# A nanobody interface with an actinomycete ABM domain

The target was an ABM domain-containing protein from Actinomycetes, and the sequence used may represent a single domain of it. The site considered here comprised a helical surface, residues from neighbouring strands, a loop near the C-terminus and part of the N-terminal tail.

Target sequence: MTTNQNTNQNTDGAGSDEPVALYGFLTPKDGHREQLRELLASLVEPSRSHRGSLVYRLQEQEDGRFFLYELWASRAELALHHGTAVLKDVLARLPEHLAGAPEAYEGRLVGE

Starting nanobody (VHH): QLQLVESGGGLVQAGGSLRLSCTASGRNYTLGWFRQGPGKEREFVARISWDGGDTYYADSVKGRFTISRDNAKNTLYLQMNSLKSEDTAVYYCAATVWKNPVREEFFDSWGKGTRVTVSS

Backbone model:
């Protein structure tokens, strides 16, 4: 599987009807692992229930990071998700529990 | 909610310089500048990491604009040199928790903007 690292995210997104895959890693600050787990877990059900959410998967990694994978039916529906109050609230709380800025990467499905 | 307040906009002649400031009341955010010119969509200008060590620029401003931050003063800056008429826009500061985005939907806190007009 090829890692799709797009640090500037400036590739033209003309395919607004195409599915968009996202993934990222979040590293908890020392002593904040459970708090970060609870905060991220609070996103899972609301995000899975959002229109256009095809996959929303949160995993706790062996090395202590959290991995989040999202698949959205289109970029337009991803943008609506980013505008929701629940996501904005979680994003406002995240920095308190993070060791550093989380990585986020975007990809396009191949073969589905 | 992070509060962001821009200042420093104004009228400047082509070839001139201007420095924008944004008061940002938090430390653990990636900060950025966006702009919206007349009749145009809002576009990415530059971003800077939490600690100030990583910067990234849109091609249209690379080499002319410098983003910086002073976390002790909670202030983001944009130094704009060699200004051109196409730099005329309302400039917005914005914040995100994510390390590397350039798309506006990944920025969840925004200032109200400061106007820059570049005259010939």
């Amino acid at each position: 599987m090829t890692t799709n690292q797009n640090t500037n995210q400036n590739t033209d997104g003309a395919g607004s009807d195409e599915p968009v895959a996202l993934y990222g890693f979040l590293t908890p600050k020392d002593g904040h692992r459970e708090q970060l787990r609870e905060l991220l877990a609070s996103l899972v059900e609301p995000s899975r229930s959002h229109r256009g959410s095809l996959v929303y998967r949160l995993q706790e990694q062996e090395d202590g990071r959290f991995f989040l994978y999202e698949l959205w039916a289109s970029r337009a529906e991803l943008a609506l998700h980013h505008g929701t109050a629940v996501l904005k609230d979680v994003l406002a709380r995240l920095p308190e529990h993070l060791a550093g800025a989380p990585e986020a990467y975007e990809g396009r499905l191949v073969g589905e | 909610q992070l509060q962001l307040v821009e200042s420093g906009g104004g009228l400047v002649q082509a070839g001139g310089s201007l420095r924008l400031s944004c008061t940002a009341s938090g430390r653990n955010y990636t900060l950025g500048w966006f702009r919206q010119g007349p009749g145009k969509e809002r576009e990415f200008v530059a971003r800077i990491s939490w600690d100030g060590g990583d910067t990234y620029y849109a091609d249209s401003v690379k080499g002319r604009f410098t983003i910086s931050r002073d976390n002790a003063k909670n202030t983001l800056y944009l130094q704009m040199n060699s200004l051109k008429s196409e730099d005329t826009a309302v400039y917005y500061c914005a914040a995100t928790v994510w390390k590397n985005p350039v798309r506006e939907e990944f920025f969840d806190s925004w200032g109200k903007g400061t106007r820059v007009t570049v005259s010939s």

All structures and binding outcomes described here were predicted by computation, and none came from an assay. Residues are numbered sequentially along each chain, without an antibody numbering scheme. Every mutation was made in the binder, and each mutant was compared with the incumbent, the best design up to that point. The starting nanobody could not be placed reliably on the target.

## The CDR3 apex and the neighbouring loops

The mutation P101I, in the middle of CDR3, was favored by the calculation, and this mutant became the incumbent. The complex now had a defined arrangement, although I101 itself made no persistent contact with the target. Replacing proline frees the backbone and restores an amide hydrogen, so the benefit may have come from the conformation of the loop.

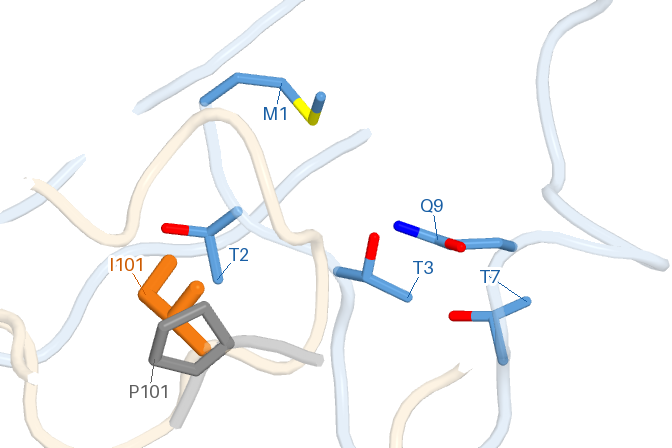
P101I is shown with target T3, T7 and Q9, with the old side chain in gray, the new one in orange and target residues in blue. Each close-up shows one of several predicted models, with close polar atoms joined by dashes; the text counts only contacts that most of the models share.

Combining Y29L in CDR1, W50P in CDR2 and Y56R just beyond it gave a far poorer predicted binder. In the incumbent, Y29 lay against target P95, W50 covered target P95, L98, G100 and A101, and Y56 had no lasting partner. The mutant could not be positioned with confidence. Lost aromatic surface or a proline-distorted CDR2 could have contributed, but the mutations were not separated.

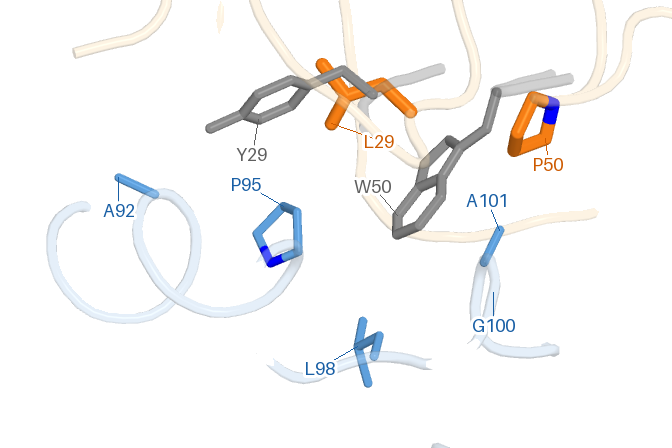
W50P and Y29L are shown with target A92, P95, L98, G100 and A101.

With D54N, which neutralized a carboxylate in CDR2, computed binding went down. Neither side chain engaged the target consistently. The nanobody shifted on the site, but direct contacts did not explain the loss.

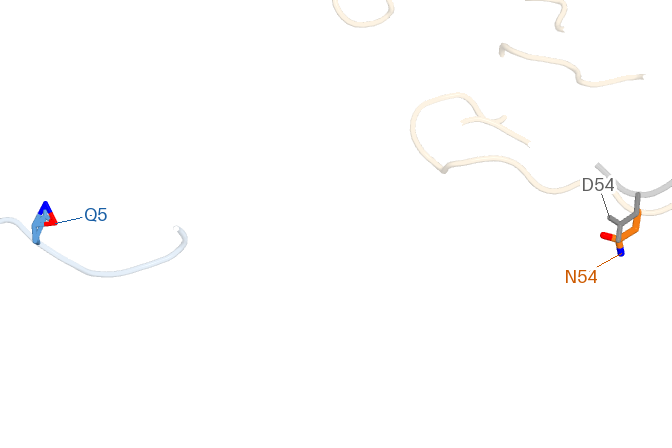
D54N is shown with target Q5.

The triple mutant W50S, I101P and E105D was strongly disfavored by the calculation. It removed the indole that covered target P95 and nearby residues, restored the CDR3 proline, and shortened a glutamate that only grazed target Q9, R75, A79 and H82. No reliable binding mode remained. The proline was a plausible cause, since the starting design had behaved similarly, although this mutant did not isolate it.

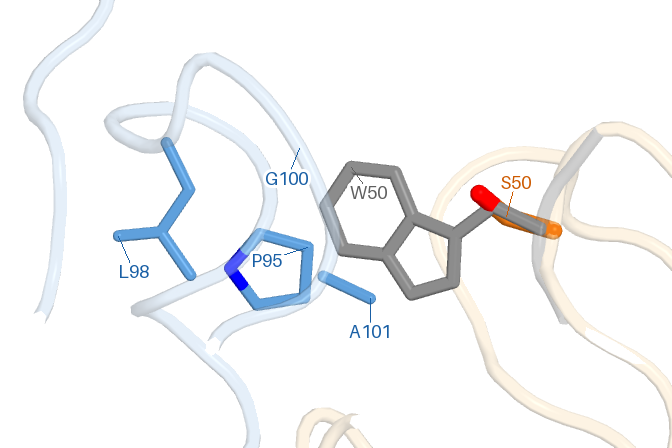
W50S, laid onto the earlier design's pose, is shown with target P95, L98, G100 and A101.

Together, T30Y in CDR1 and K99W and V102S in CDR3 were predicted to destabilize the complex severely. Binder K99 had rested against target A101 and E103, forming a salt bridge with E103 and a main-chain hydrogen bond with target P102. By comparison, T30 had only brushed target A101, and V102 had no regular contact. The mutant lacked a dependable pose, perhaps through loss of the lysine's charge pairing, though any of the mutations could have contributed.

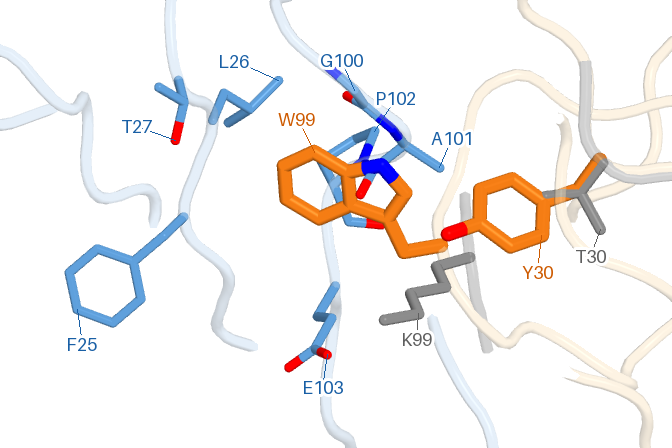
K99W and T30Y, laid onto the earlier design's pose, are shown with target residues including A101, P102 and E103.

The CDR3 mutation W98F left computed binding about the same, and tryptophan was retained. The indole had contacted target P102, E103 and A104, whereas the phenyl ring, in a shifted pose, kept P102 and A104. A smaller aromatic group therefore appeared sufficient against this loop.

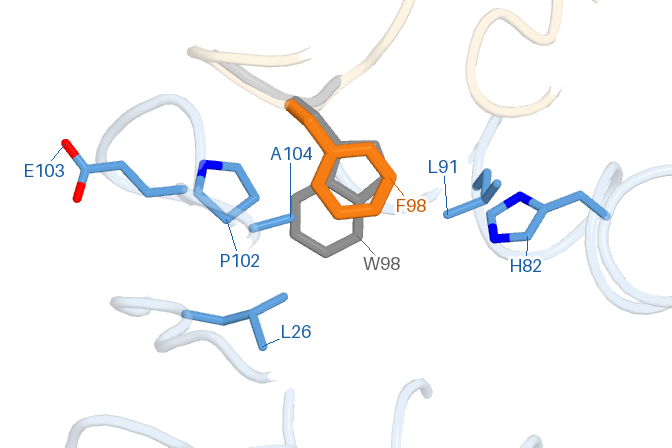
W98F is shown with target residues including P102, E103 and A104.

## The helical surface and the N-terminal tail

The mutation D108F, near the end of CDR3, was predicted to stabilize the complex and was carried forward. Aspartate had contacted only target L91, while phenylalanine extended across target K88, L91 and A92. The pose shifted, and binder Y29 gained a hydrogen bond to the backbone of target A92. Leucine, alanine and the aliphatic part of lysine offer a largely nonpolar surface, which probably suited a ring better than a carboxylate that is costly to desolvate.

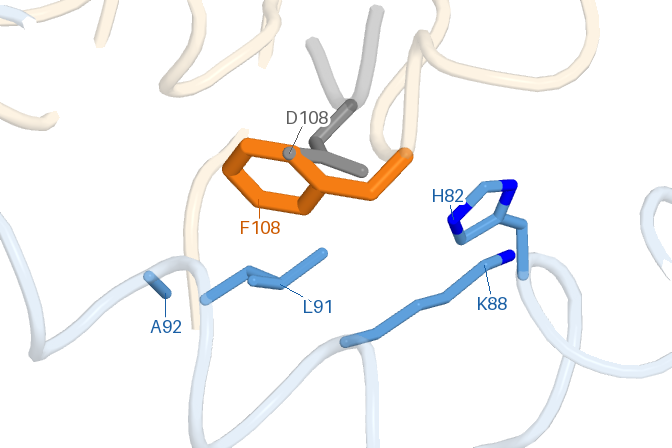
D108F is shown with target H82, K88, L91 and A92.

The calculation was essentially indifferent to V102L in CDR3, so valine stayed. In the incumbent, V102 now lay against target Q9, a contact that leucine did not maintain. This association with the polar tail seemed to contribute little.

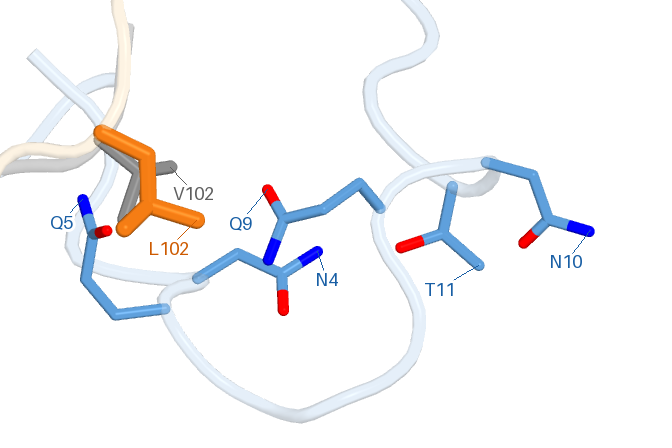
V102L is shown with target N4, Q5, Q9, N10 and T11.

At the edge of CDR2, Y56Q produced no appreciable change in predicted binding and was not adopted. Tyrosine had made glancing contact with target N6 and Q9, and glutamine had no steady partner, while binder F106 gained contact with target L78. The ring at position 56 appeared dispensable in this background.

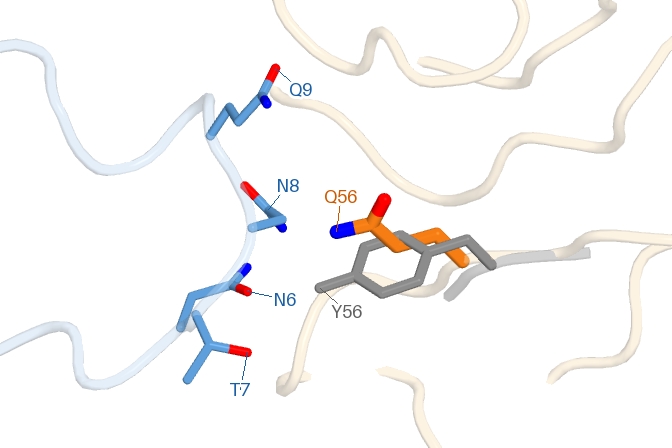
Y56Q is shown with target N6, T7, N8 and Q9.

## The target's C-terminal loop

The CDR3 mutant N100F was expected to be a weaker binder than the incumbent. Asparagine had sat against target E103 and hydrogen-bonded to the backbone of target A104. Phenylalanine preserved the contact with E103 but lost the hydrogen bond, suggesting that extra nonpolar surface could not replace a well-placed amide.

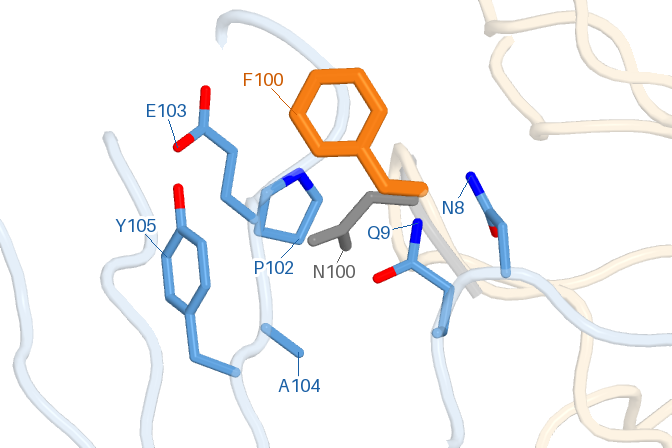
N100F is shown with target residues including P102, E103, A104 and Y105.

At the same position, N100L was disfavored by the calculation, and asparagine was kept. Leucine is close to asparagine in size, yet it made no hydrogen bond to target A104 and only skimmed target E103. Taken together, the two substitutions pointed to the missing polar group, more than to bulk, as the source of the loss.

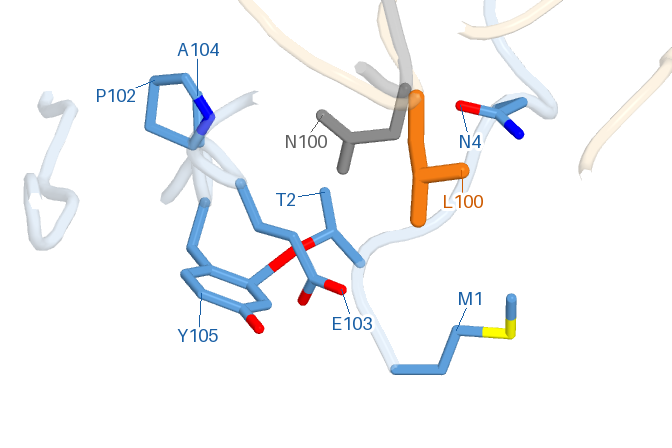
N100L is shown with target residues including P102, E103, A104 and Y105.

## The later part of CDR3 against the helices

Computed binding went down with F108S. The ring had spanned target K88, L91 and A92, whereas serine made only marginal contact with L91. Because serine is uncharged, this suggested that the earlier gain at position 108 involved nonpolar packing and was not simply due to removal of a negative charge.

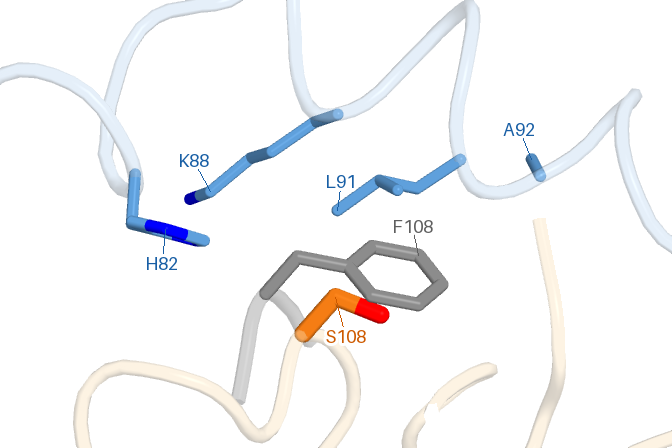
F108S is shown with target H82, K88, L91 and A92.

Introduced alone, E105D gave a better predicted binder, which became the incumbent. Glutamate had formed a salt bridge with target R75, contacted target A79 and hydrogen-bonded through its backbone to target H82. Aspartate gave up the salt bridge, kept the other interactions and added a side-chain hydrogen bond to H82, while binder V102 gained contact with target T7. The shorter side chain apparently positioned its carboxylate well for the histidine. The same mutation had belonged to a strongly disfavored triple mutant, illustrating how a combination can conceal a useful change.

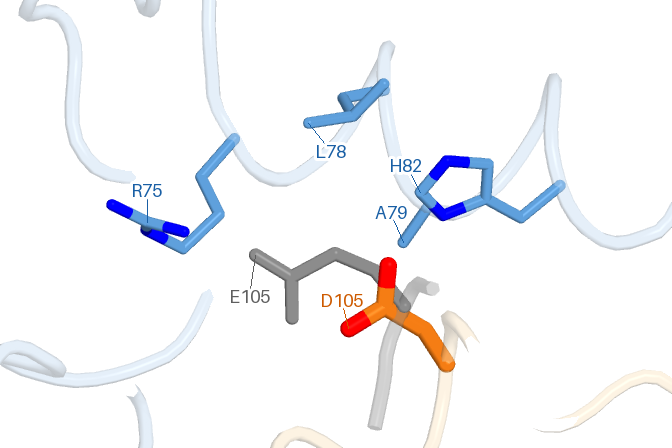
E105D is shown with target R75, L78, A79 and H82.

The mutation F108G was predicted to destabilize the complex. Phenylalanine had lain over target L91 and A92 in this incumbent, but glycine made no sustained contact, and binder W50 also lost its contact with target A99. As with serine, the likely cost was an uncovered nonpolar patch.

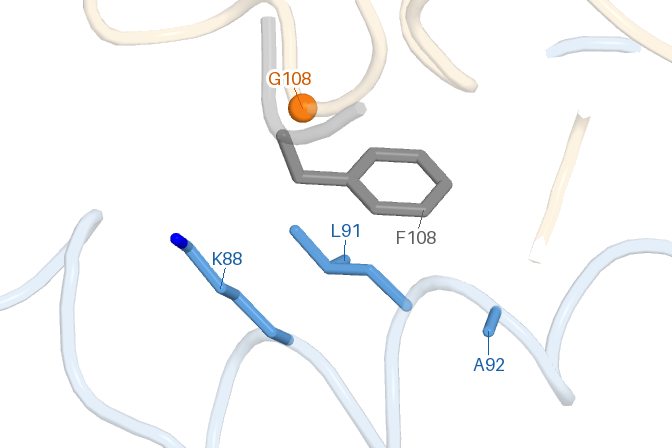
F108G is shown with target K88, L91 and A92.

Two residues earlier, F106S sent computed binding sharply down. The phenyl ring had fitted against target L22, on a strand, and target H82, on a helix. Serine scarcely reached H82, and the side-chain hydrogen bond from binder D105 to that histidine disappeared. A new salt bridge between binder R103 and target E106 did not compensate. The ring probably both buried nonpolar surface and supported the adjacent polar interaction.

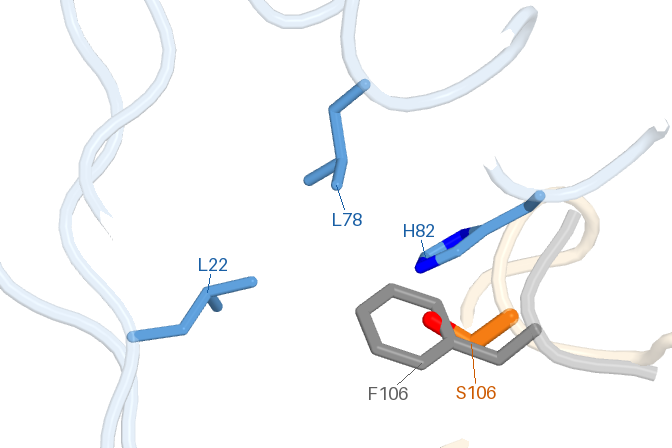
F106S is shown with target L22, L78 and H82.

The R103S mutant was expected to be a weaker binder. Arginine had lain against target R75 despite their like charges, and serine replaced this with a hydrogen bond to the same residue. However, the pose moved: binder W98 and F106 gained contacts with target L22 and L78, respectively, and binder V102 left target T7. Binder D105 also exchanged its side-chain hydrogen bond to target H82 for a salt bridge with R75. Relieving an apparent repulsion may thus have cost a more favorable overall arrangement.

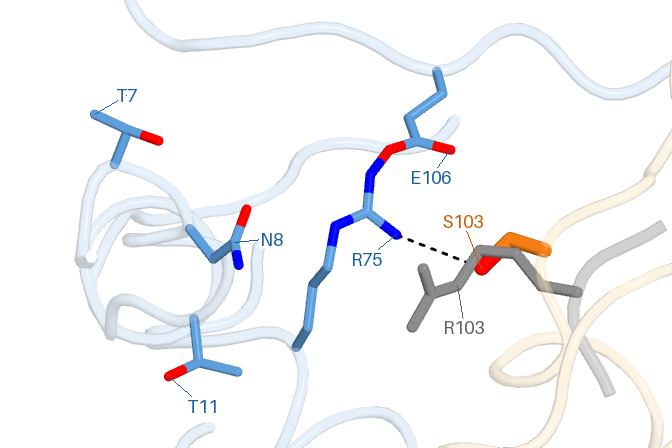
R103S is shown with target T7, N8, T11, R75 and E106.

The combination of V102I, R103Y and F108D was heavily disfavored by the calculation. Isoleucine lost the valine's contacts with target N6 and T7, tyrosine lay against target R75 and E106, and aspartate kept only slight contact with target L91. In the shifted pose, binder F106 reached target L78, but binder Y29 lost its hydrogen bond to target A92, W50 its contact with target A99, and K99 its salt bridge with target E103. Removing F108 probably contributed, given the single mutants at that position, but its share was not established.

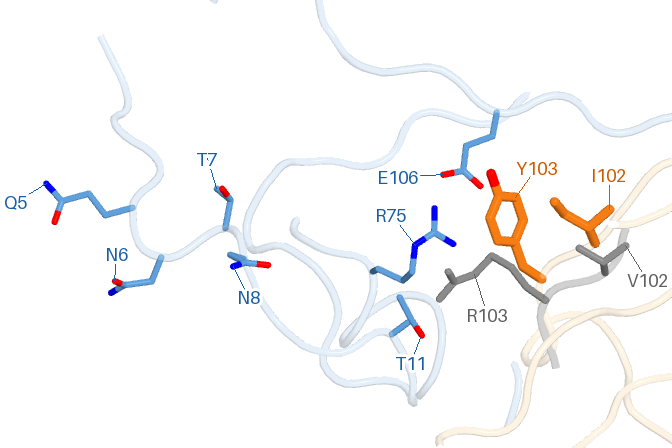
R103Y and V102I are shown with target residues including N6, T7, R75 and E106.

## The surface around target P95

Mutating all three loops, with N28G in CDR1, W50S in CDR2 and V97I in CDR3, raised computed binding, and the mutant replaced the incumbent. Glycine, like asparagine, only grazed target P95. Isoleucine retained the valine's contacts with target L91 and P95, possibly filling the space more fully. Serine gave up the broad contact of W50 with target P95 and L98 to A101, leaving a light touch on A101, and binder V102 lost contact with target T7. These changes did not readily explain the gain, and no single mutation could be credited, but the tryptophan was evidently not required in this background.

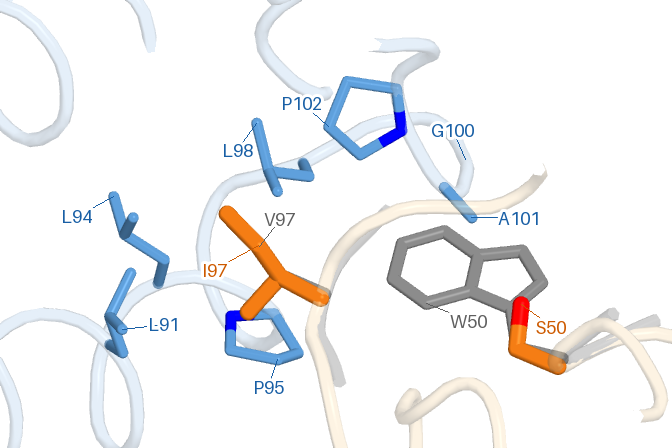
V97I and W50S are shown with target residues including L91, P95, L98 and A101.

## The assembled interface

The best design overall carried N28G, W50S, V97I, P101I, E105D and D108F. It was a far better predicted binder than the starting nanobody, and its interface was modelled with confidence.

Final sequence: QLQLVESGGGLVQAGGSLRLSCTASGRGYTLGWFRQGPGKEREFVARISSDGGDTYYADSVKGRFTISRDNAKNTLYLQMNSLKSEDTAVYYCAATIWKNIVREDFFFSWGKGTRVTVSS

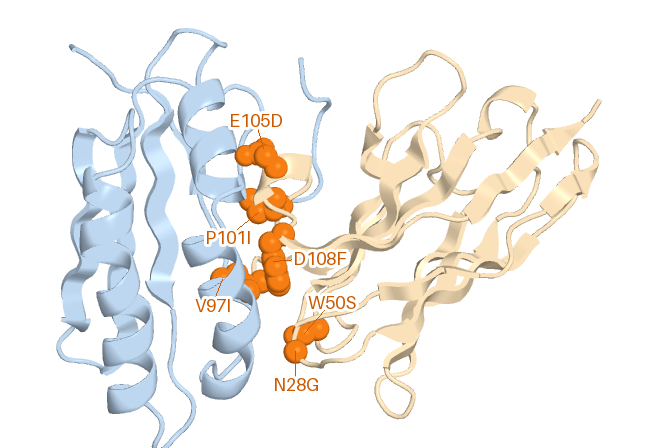
The final complex is shown with the target in pale blue, the binder in pale orange and the side chains that differ from the start as orange spheres.

The predictions favored an interface carried mainly by CDR3. On the helical side, they preferred large nonpolar side chains at two binder positions: F106 against target L22 and H82, and F108 across target K88, L91 and A92. Aspartate, hydrogen-bonded to target H82, was preferred to glutamate at binder position 105. Binder I97 and Y29 met target P95, with Y29 also bonding to the backbone of target A92, although neither position was varied alone.

Along the target's C-terminal loop, the favored binder had an aromatic residue at position 98, where tryptophan and phenylalanine were comparable, and asparagine at 100 to bond with the backbone of target A104. It also kept K99, paired with the main chain of target P102, though the evidence for lysine came only from a combined mutant. Isoleucine was preferred to proline at binder position 101, while the single substitutions at 56 and 102, near the target's tail, mattered little.

The predictions argued against small or polar residues in place of binder F106 or F108, hydrophobic replacements for N100, and proline at 101. They also favored keeping R103 over serine and D54 over asparagine, even though the direct contacts of those binder residues gave little sign of their value.